The target is a peptidase C51 domain-containing protein from Streptomycetaceae.

Target sequence: MKLSRRTAAAVTLTALTLLPLGAATAPASAAATVRDRIVSVARGEITPAGTSPEKTGSCDRYFAYHRGSGSCAKTPWCAAFAEWTWHRAGIDGTVDDLAARGIGKWGKQKGLFHQRGTYTPKPGDLVIYGEPDGGTPGHVGVVAAVHANGTLDTVDGNLGDKVALRTHLDPSTVITNHQHVSGYVSPPGA

Starting minibinder sequence: VKFDFSSSDFELGLDSKEVLVKYVEAIRSGQGTEADQFMTAMAIKYYFKAKGIDPDDDSDDPDIRILIAEYNKLKEKFKKIDPNMN

Computed backbone of the complex, before any changes:
Amino acid sequence: MKLSRRTAAAVTLTALTLLPLGAATAPASAAATVRDRIVSVARGEITPAGTSPEKTGSCDRYFAYHRGSGSCAKTPWCAAFAEWTWHRAGIDGTVDDLAARGIGKWGKQKGLFHQRGTYTPKPGDLVIYGEPDGGTPGHVGVVAAVHANGTLDTVDGNLGDKVALRTHLDPSTVITNHQHVSGYVSPPGA
Amino acid sequence: VKFDFSSSDFELGLDSKEVLVKYVEAIRSGQGTEADQFMTAMAIKYYFKAKGIDPDDDSDDPDIRILIAEYNKLKEKFKKIDPNMN
């Protein structure tokens, strides 16, 4: 954290002086939605070209909110990554499952799972590959954008051993870890 | 005898080459769905990562040689349809 105190203090006093212009209400950028924060967190983790989070161990941090120990060298980490993005965005008390289809099962139990084809996903949702039953194999990604033609951009942990952006995915046909998309899990309260 | 490919058992057996060889032997005998085969390949991949084994290297351990051979075979089978096997 850097201390940028002088500009912030001056802006605060100046902003009060200009309140009648409605500037503080229009650019509600300080009130970015939790969905915006999830997407920003996920996008910020995209593995730089020519680097390997598994070789450096940097992907171990995605297990920080998992109650058991985890290591990206020993454990598939797509679920840990997805859960981590929610926690980093300020969502607590959610799923703690290293199985992607376990996130789907949790979502069903909470009324947060939405079957593919019956729901238009939103940025910050988790896309689930495989039945939402806690089984394996499976995969999970973070929805980063939803296009007018129904294709998605997603940020996925443990895709090709990295955090990868995929663009214009067709959720009706895409296969990951030998599974089709079953649906989406929405962040609670969002 | 039918081999149980329960995915829960993979988590318990990931640190055991002997268990993984049993999964390979079941597949070679014609048991297991394609999903079971994919899960076995992923279990072998993570075992190699945990032990620092490069599947492109030779090995003097006969169990590791079995795992390398089957891993490479399954990797080739799935690489066209799954980004995690490319």

All structures and outcomes described here are computational predictions, plausible but not measured or verified by experiment.

Q: What does Asp82Gln do? Asp82 lies in a loop near the binder's C-terminus, and it has no known partners because the model cannot place the starting sequence reliably on the target.

A: The mutation is disfavored by the calculation. With a longer, neutral side chain here, the binder's placement is still uncertain, so no contact explains the result.

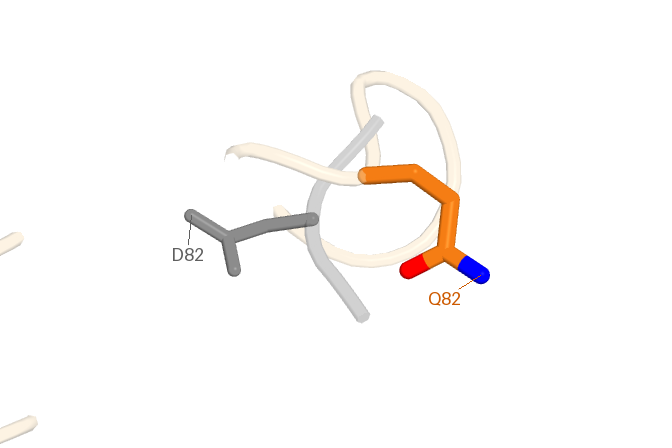
Asp82Gln, with the old binder overlaid on the new pose and no target residue near enough to draw; in the close-ups, old side chains are gray, new ones orange and target residues blue. Only one of the repeated predictions is pictured each time, with dashes for its possible hydrogen bonds; only those that persist from model to model count as bonds in the text.

Q: How does Phe38Asp + Lys45Arg compare with the starting sequence? Both residues sit in the binder's third helix, with no dependable contacts to go on.

A: This design is a poorer predicted binder, and it also fails to settle on the target. Trading an aromatic ring for a carboxylate is a bigger chemical change than exchanging two positive side chains, but the effects cannot be separated.

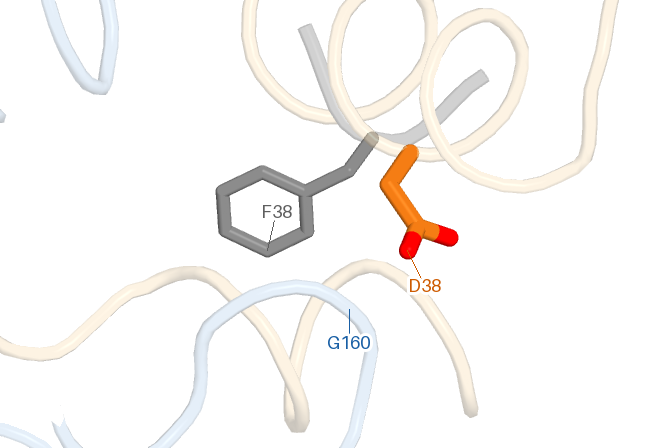
Phe38Asp near target Gly160, with the old binder overlaid on the new pose.

Q: What about Pro83Arg, which puts a long, positive side chain in the binder's C-terminal loop? The proline has no established target partner.

A: It is expected to hurt, and the binding mode remains unresolved. Proline restricts the backbone, so removing it may loosen the loop, though no contacts are available to support that idea.

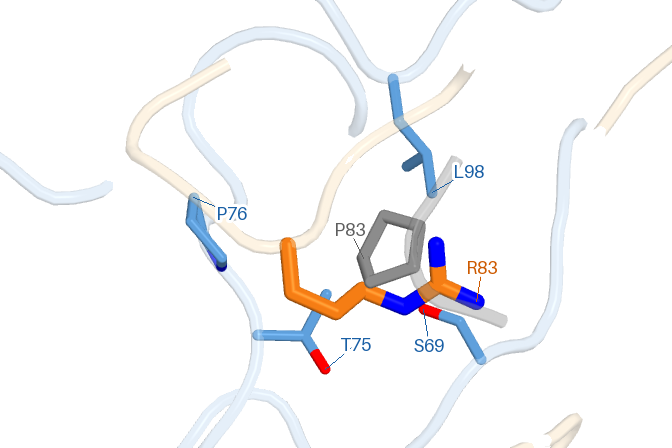
Pro83Arg with target Ser69, Thr75, Pro76 and Leu98, the old binder overlaid on the new pose.

Q: What follows from Phe38Leu + Lys49Glu? These third-helix mutations shrink a hydrophobic side chain and reverse a charge, at positions whose partners are unknown.

A: The calculation disfavors the pair. Again no trustworthy arrangement emerges, and either mutation could be responsible. The starting sequence remains the parent sequence.

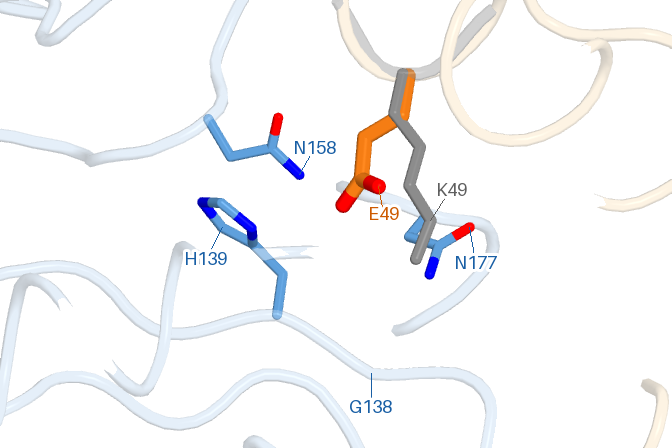
Lys49Glu with target Gly138, His139, Asn158 and Asn177, the old binder overlaid on the new pose.

Q: How does Met85Phe fare? It replaces the flexible, next-to-last residue of the binder, which has no assignable contacts, with an aromatic one.

A: The design is a far better predicted binder and becomes the parent sequence. It now takes up a definable position on the target, yet Phe85 itself makes no consistent contact there. The ring may act indirectly by shaping the loop, but the contacts do not explain the gain.

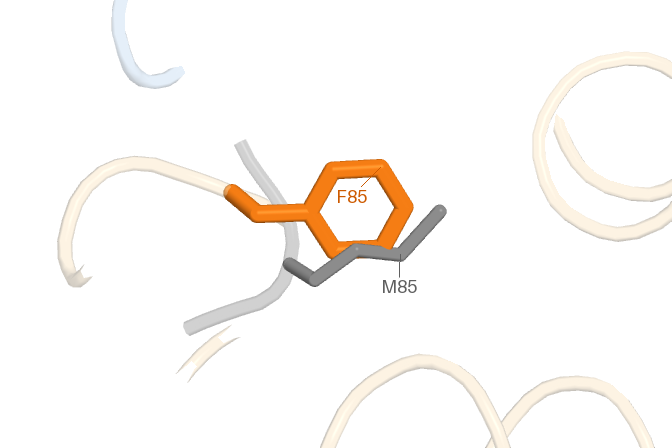
Met85Phe, with no target residue near enough to draw.

Q: What is the effect of Met39Lys? In the parent sequence, Met39 of the third helix rests against Thr136 and Pro137 in a target loop.

A: This is expected to hurt badly, and the model can no longer place the binder with confidence. Methionine offers a nonpolar surface to the proline ring and the threonine methyl group. Lysine is similar in length, but its charged tip is probably costly to shield from water at this spot.

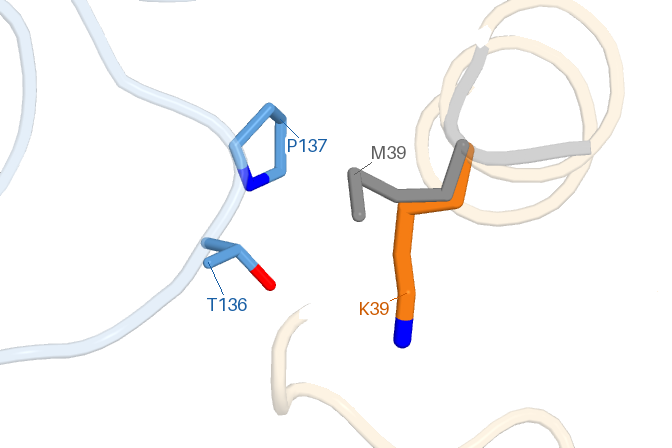
Met39Lys with target Thr136 and Pro137, the variant overlaid on the parent's pose.

Q: What happens with Asn84Met? Asn84, in the binder's C-terminal loop, lies against target Leu159.

A: The result is a poorer predicted binder. The pose shifts, and Met84 meets target Thr176 and Asn177. Binder Pro83 takes over Leu159, while Asp82 gains contact with Thr176 and a hydrogen bond to the His178 backbone. However, binder Phe38, Tyr46 and Asn86 separate from target Pro137, Ala73 and Gly160, respectively. Those losses seem to outweigh what the loop gains.

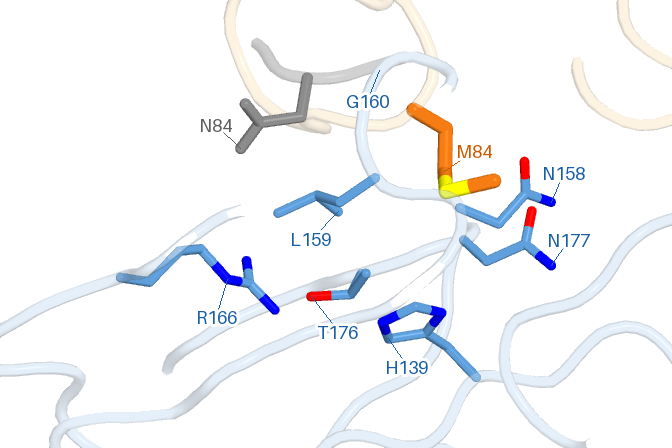
Asn84Met among target residues including Leu159, Gly160, Thr176 and Asn177.

Q: Where does Lys49Asn lead? Lys49 reaches from the binder's third helix to form a salt bridge with target Glu54.

A: The mutation is disfavored by the calculation. Asn49 makes a hydrogen bond to the backbone of target Ala73, but the salt bridge is gone. A short, neutral amide likely cannot make up for a long, positive side chain facing an acidic partner.

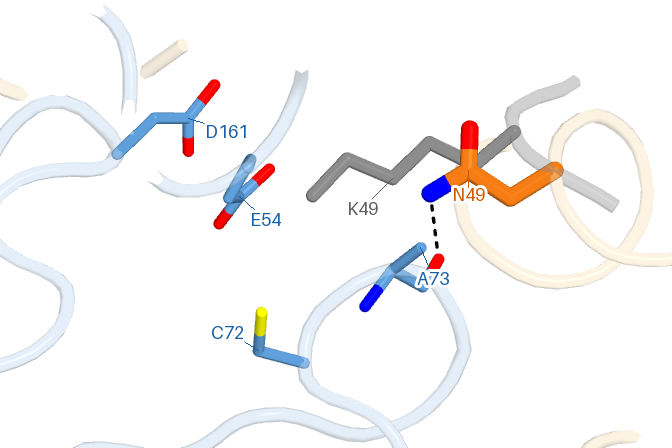
Lys49Asn with target Glu54, Cys72, Ala73 and Asp161.

Q: What does the model make of Phe38Ser? The binder's Phe38 ring now lies against target Pro137, Asn177 and His178.

A: It predicts a far poorer binder, with no reliable placement. A broad ring can span both target loops, and serine is probably too small and polar to do so. The earlier designs with aspartate or leucine here were also disfavored, though each carried a second mutation.

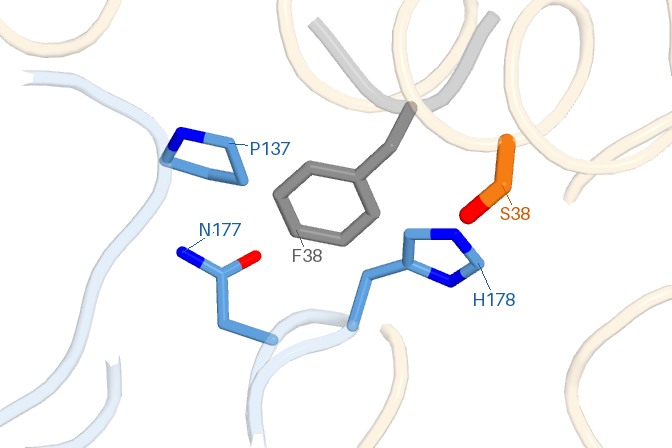
Phe38Ser with target Pro137, Asn177 and His178.

Q: How does Glu11Trp turn out? Glu11, in the binder's first helix, only grazes target Lys74 and Thr75.

A: It is expected to hurt. Trp11 does lie against target Thr75 and Pro76, but its binder neighbor Phe10 loses contact with Pro76. The bulky indole appears to take over an existing contact more than it adds to the interface.

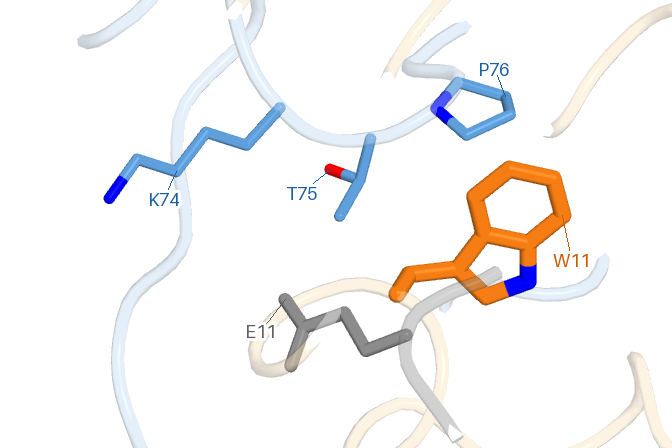
Glu11Trp with target Lys74, Thr75 and Pro76.

Q: What comes of Asp82Asn? In the binder's C-terminal loop, Asp82 makes a hydrogen bond to the backbone of target Asn177.

A: The calculation strongly disfavors it, and the binder's position becomes uncertain. Asparagine has nearly the same shape but no charge. A carboxylate is a stronger acceptor for backbone NH groups, which may be what holds this loop in place. Neutral glutamine was also disfavored here, in the starting sequence.

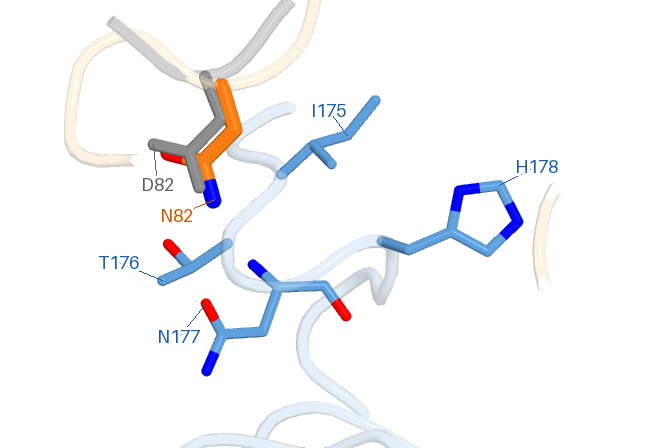
Asp82Asn with target Ile175, Thr176, Asn177 and His178, the variant overlaid on the parent's pose.

Q: What is predicted for Asn84Phe, which puts an aromatic ring at the loop position that touches target Leu159?

A: This design is a poorer predicted binder. The pose moves, bringing Phe84 against target Asn177 and binder Pro83 against Leu159. Binder Tyr46 leaves Ala73, and Asn86 loses both its contact with Gly160 and its hydrogen bond to Asp161. As with methionine, the larger side chain seems to rearrange the loop at a net cost in this parent sequence.

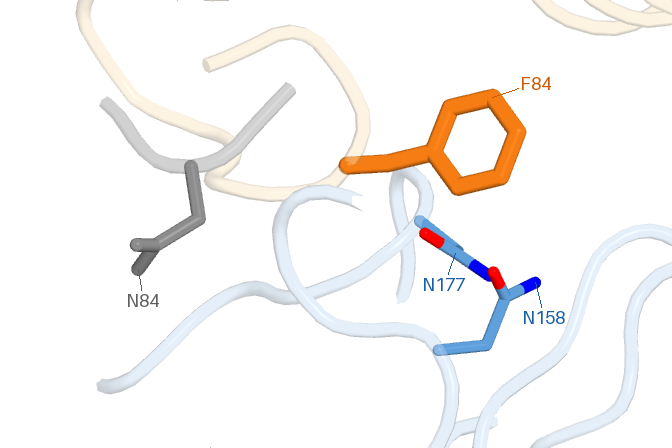
Asn84Phe with target Asn158 and Asn177, the old binder overlaid on the new pose.

Q: How is Glu34Asn judged? Glu34, in the binder's third helix, sits against target His178.

A: It is expected to hurt greatly, and the model loses a clear binding mode. Asparagine is shorter, uncharged and less suited to a helix. Lost reach toward the histidine or a less stable helix could each contribute, but the single contact does not readily explain so large an effect.

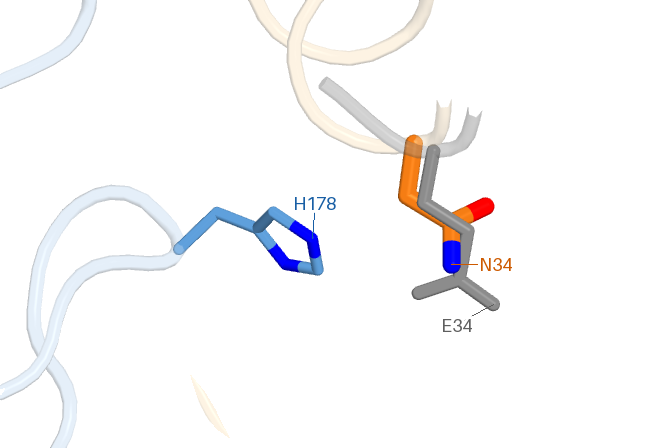
Glu34Asn with target His178.

Q: What does Glu11Ile do? It puts a branched, nonpolar side chain in the first helix, where glutamate brushes target Lys74 and Thr75.

A: The mutation is favored by the calculation and joins Met85Phe in the parent sequence. The pose shifts, and Ile11 settles against target Leu98 and Ala99. Binder Ser7 gains hydrogen bonds to the Gly135 backbone, one of them from its own backbone, and Phe10 moves from Pro76 to Pro137. Binder Phe38 leaves Pro137, and Glu34 draws back from His178. Isoleucine probably suits this small hydrophobic patch, which tryptophan did not engage.

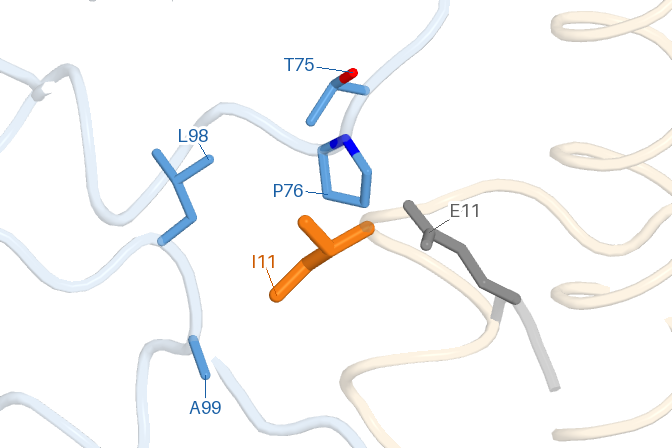
Glu11Ile with target Thr75, Pro76, Leu98 and Ala99, the old binder overlaid on the new pose.

Q: How does Ile11Gln + Glu34Lys compare with this parent sequence? Binder Ile11 contacts target Leu98 and Ala99, while Glu34 now only skims His178.

A: The design is a far poorer predicted binder and has no dependable placement. Glutamine is likely a poor match for the nonpolar patch, and lysine reverses the charge at a position already sensitive to mutation. Either or both could account for the drop.

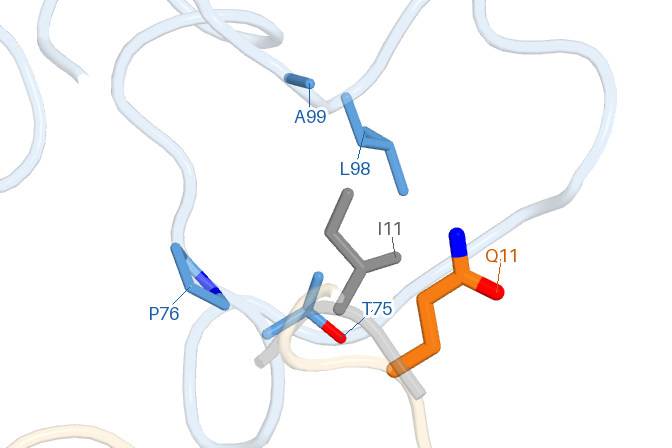
Ile11Gln with target Thr75, Pro76, Leu98 and Ala99.

Q: What does Asn84Met do with Ile11 present? Binder Asn84 still touches target Leu159, and it now forms hydrogen bonds with Asn177 and the Gly160 backbone.

A: Once more it is expected to hurt. Met84 lies against target Thr176 and Asn177, and binder Asp82 and Pro83 gain contacts with Asn177 and Thr176, respectively. The amide's hydrogen bonds disappear, however, as do Ser7's bonds to Gly135 and Phe10's contact with Pro137. The loop's gains apparently come at the expense of the first helix.

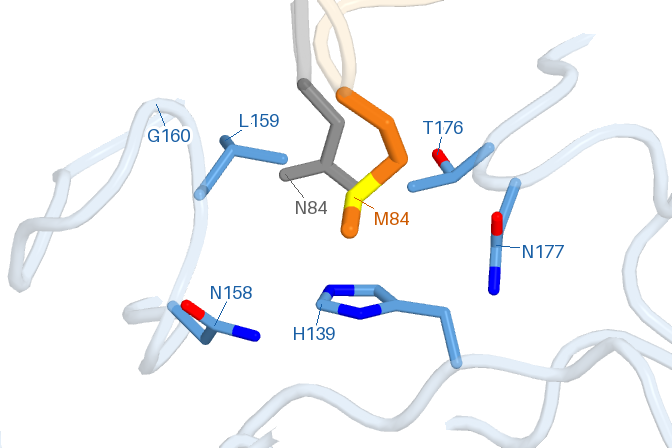
Asn84Met among target residues including Leu159, Gly160, Thr176 and Asn177.

Q: What is the outcome of Ala50Arg + Asn84Phe? Ala50, in the binder's third helix, makes slight contact with target Lys74, while Asn84 has its contacts with Leu159, Gly160 and Asn177.

A: The pair is strongly favored by the calculation, and both mutations are kept. Arg50 still only grazes Lys74, and Phe84 rests against Asn177. Elsewhere, binder Met42 gains contacts with Pro137 and Asn177, and Tyr46 with Thr75, suggesting that the third helix seats more snugly. Neither mutation can be given the credit: Ala50Arg is never tried alone, and Asn84Phe alone was disfavored in a parent sequence without Ile11.

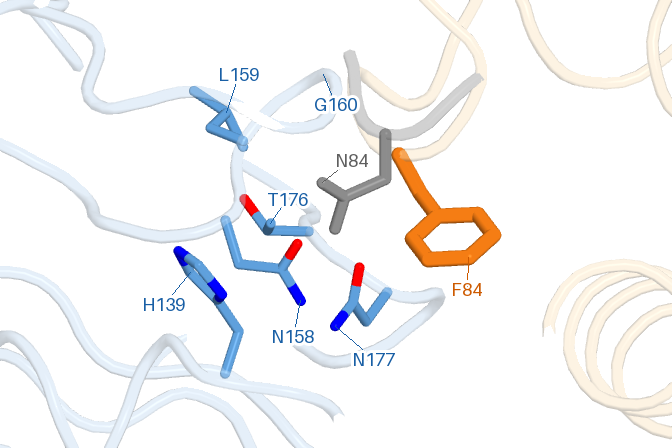
Asn84Phe among target residues including Leu159, Gly160, Thr176 and Asn177.

This design is the best overall. It carries Glu11Ile + Ala50Arg + Asn84Phe + Met85Phe and is a far better predicted binder than the starting sequence, with a confidently modelled interface.

Final sequence: VKFDFSSSDFILGLDSKEVLVKYVEAIRSGQGTEADQFMTAMAIKYYFKRKGIDPDDDSDDPDIRILIAEYNKLKEKFKKIDPFFN

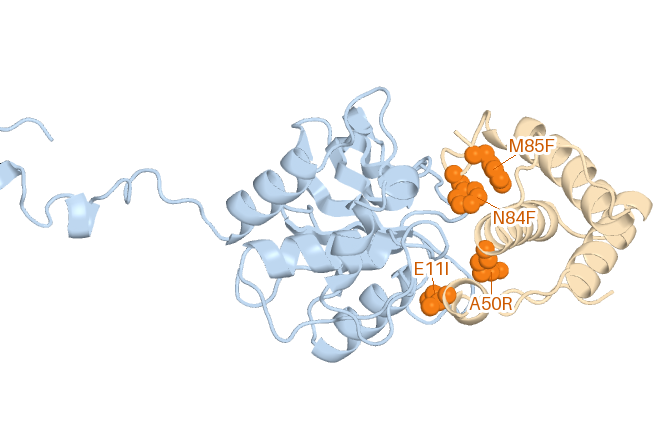
The final complex, with the target pale blue, the binder pale orange and the side chains that differ from the start as orange spheres.

Against this target, the predictions favor a binder that covers several loops with mostly hydrophobic side chains and adds a few specific polar contacts. Target Pro137 is surrounded by binder Phe10, Met39 and Met42, while Phe38 covers Asn177 and His178. Binder Tyr46 lies along target Lys74, Thr75 and Pro76 and makes a hydrogen bond to Asn158. At binder position 11, a compact nonpolar side chain suits target Leu98 and Ala99.

Among polar contacts, the favored design has binder Lys49 paired with target Glu54 and Asp161, and Lys45 with Asp161. Binder Ser7 bonds to the backbone of Gly135 and Thr136, Asp82 bonds to that of Asn177 and His178, and Glu34 sits against His178. In the C-terminal loop, Pro83 covers target Leu159 and Thr176. Phe85 is favored for reasons the contacts leave open, and Phe84 is supported only in the company of Ile11 and Arg50.

The calculations argue against lysine at binder position 39, a small polar residue at 38, tryptophan at 11, methionine at 84, and neutral amides in place of Glu34, Lys49 or Asp82. They also favor weighing each mutation across the whole interface, since new contacts at one position often come with losses at another.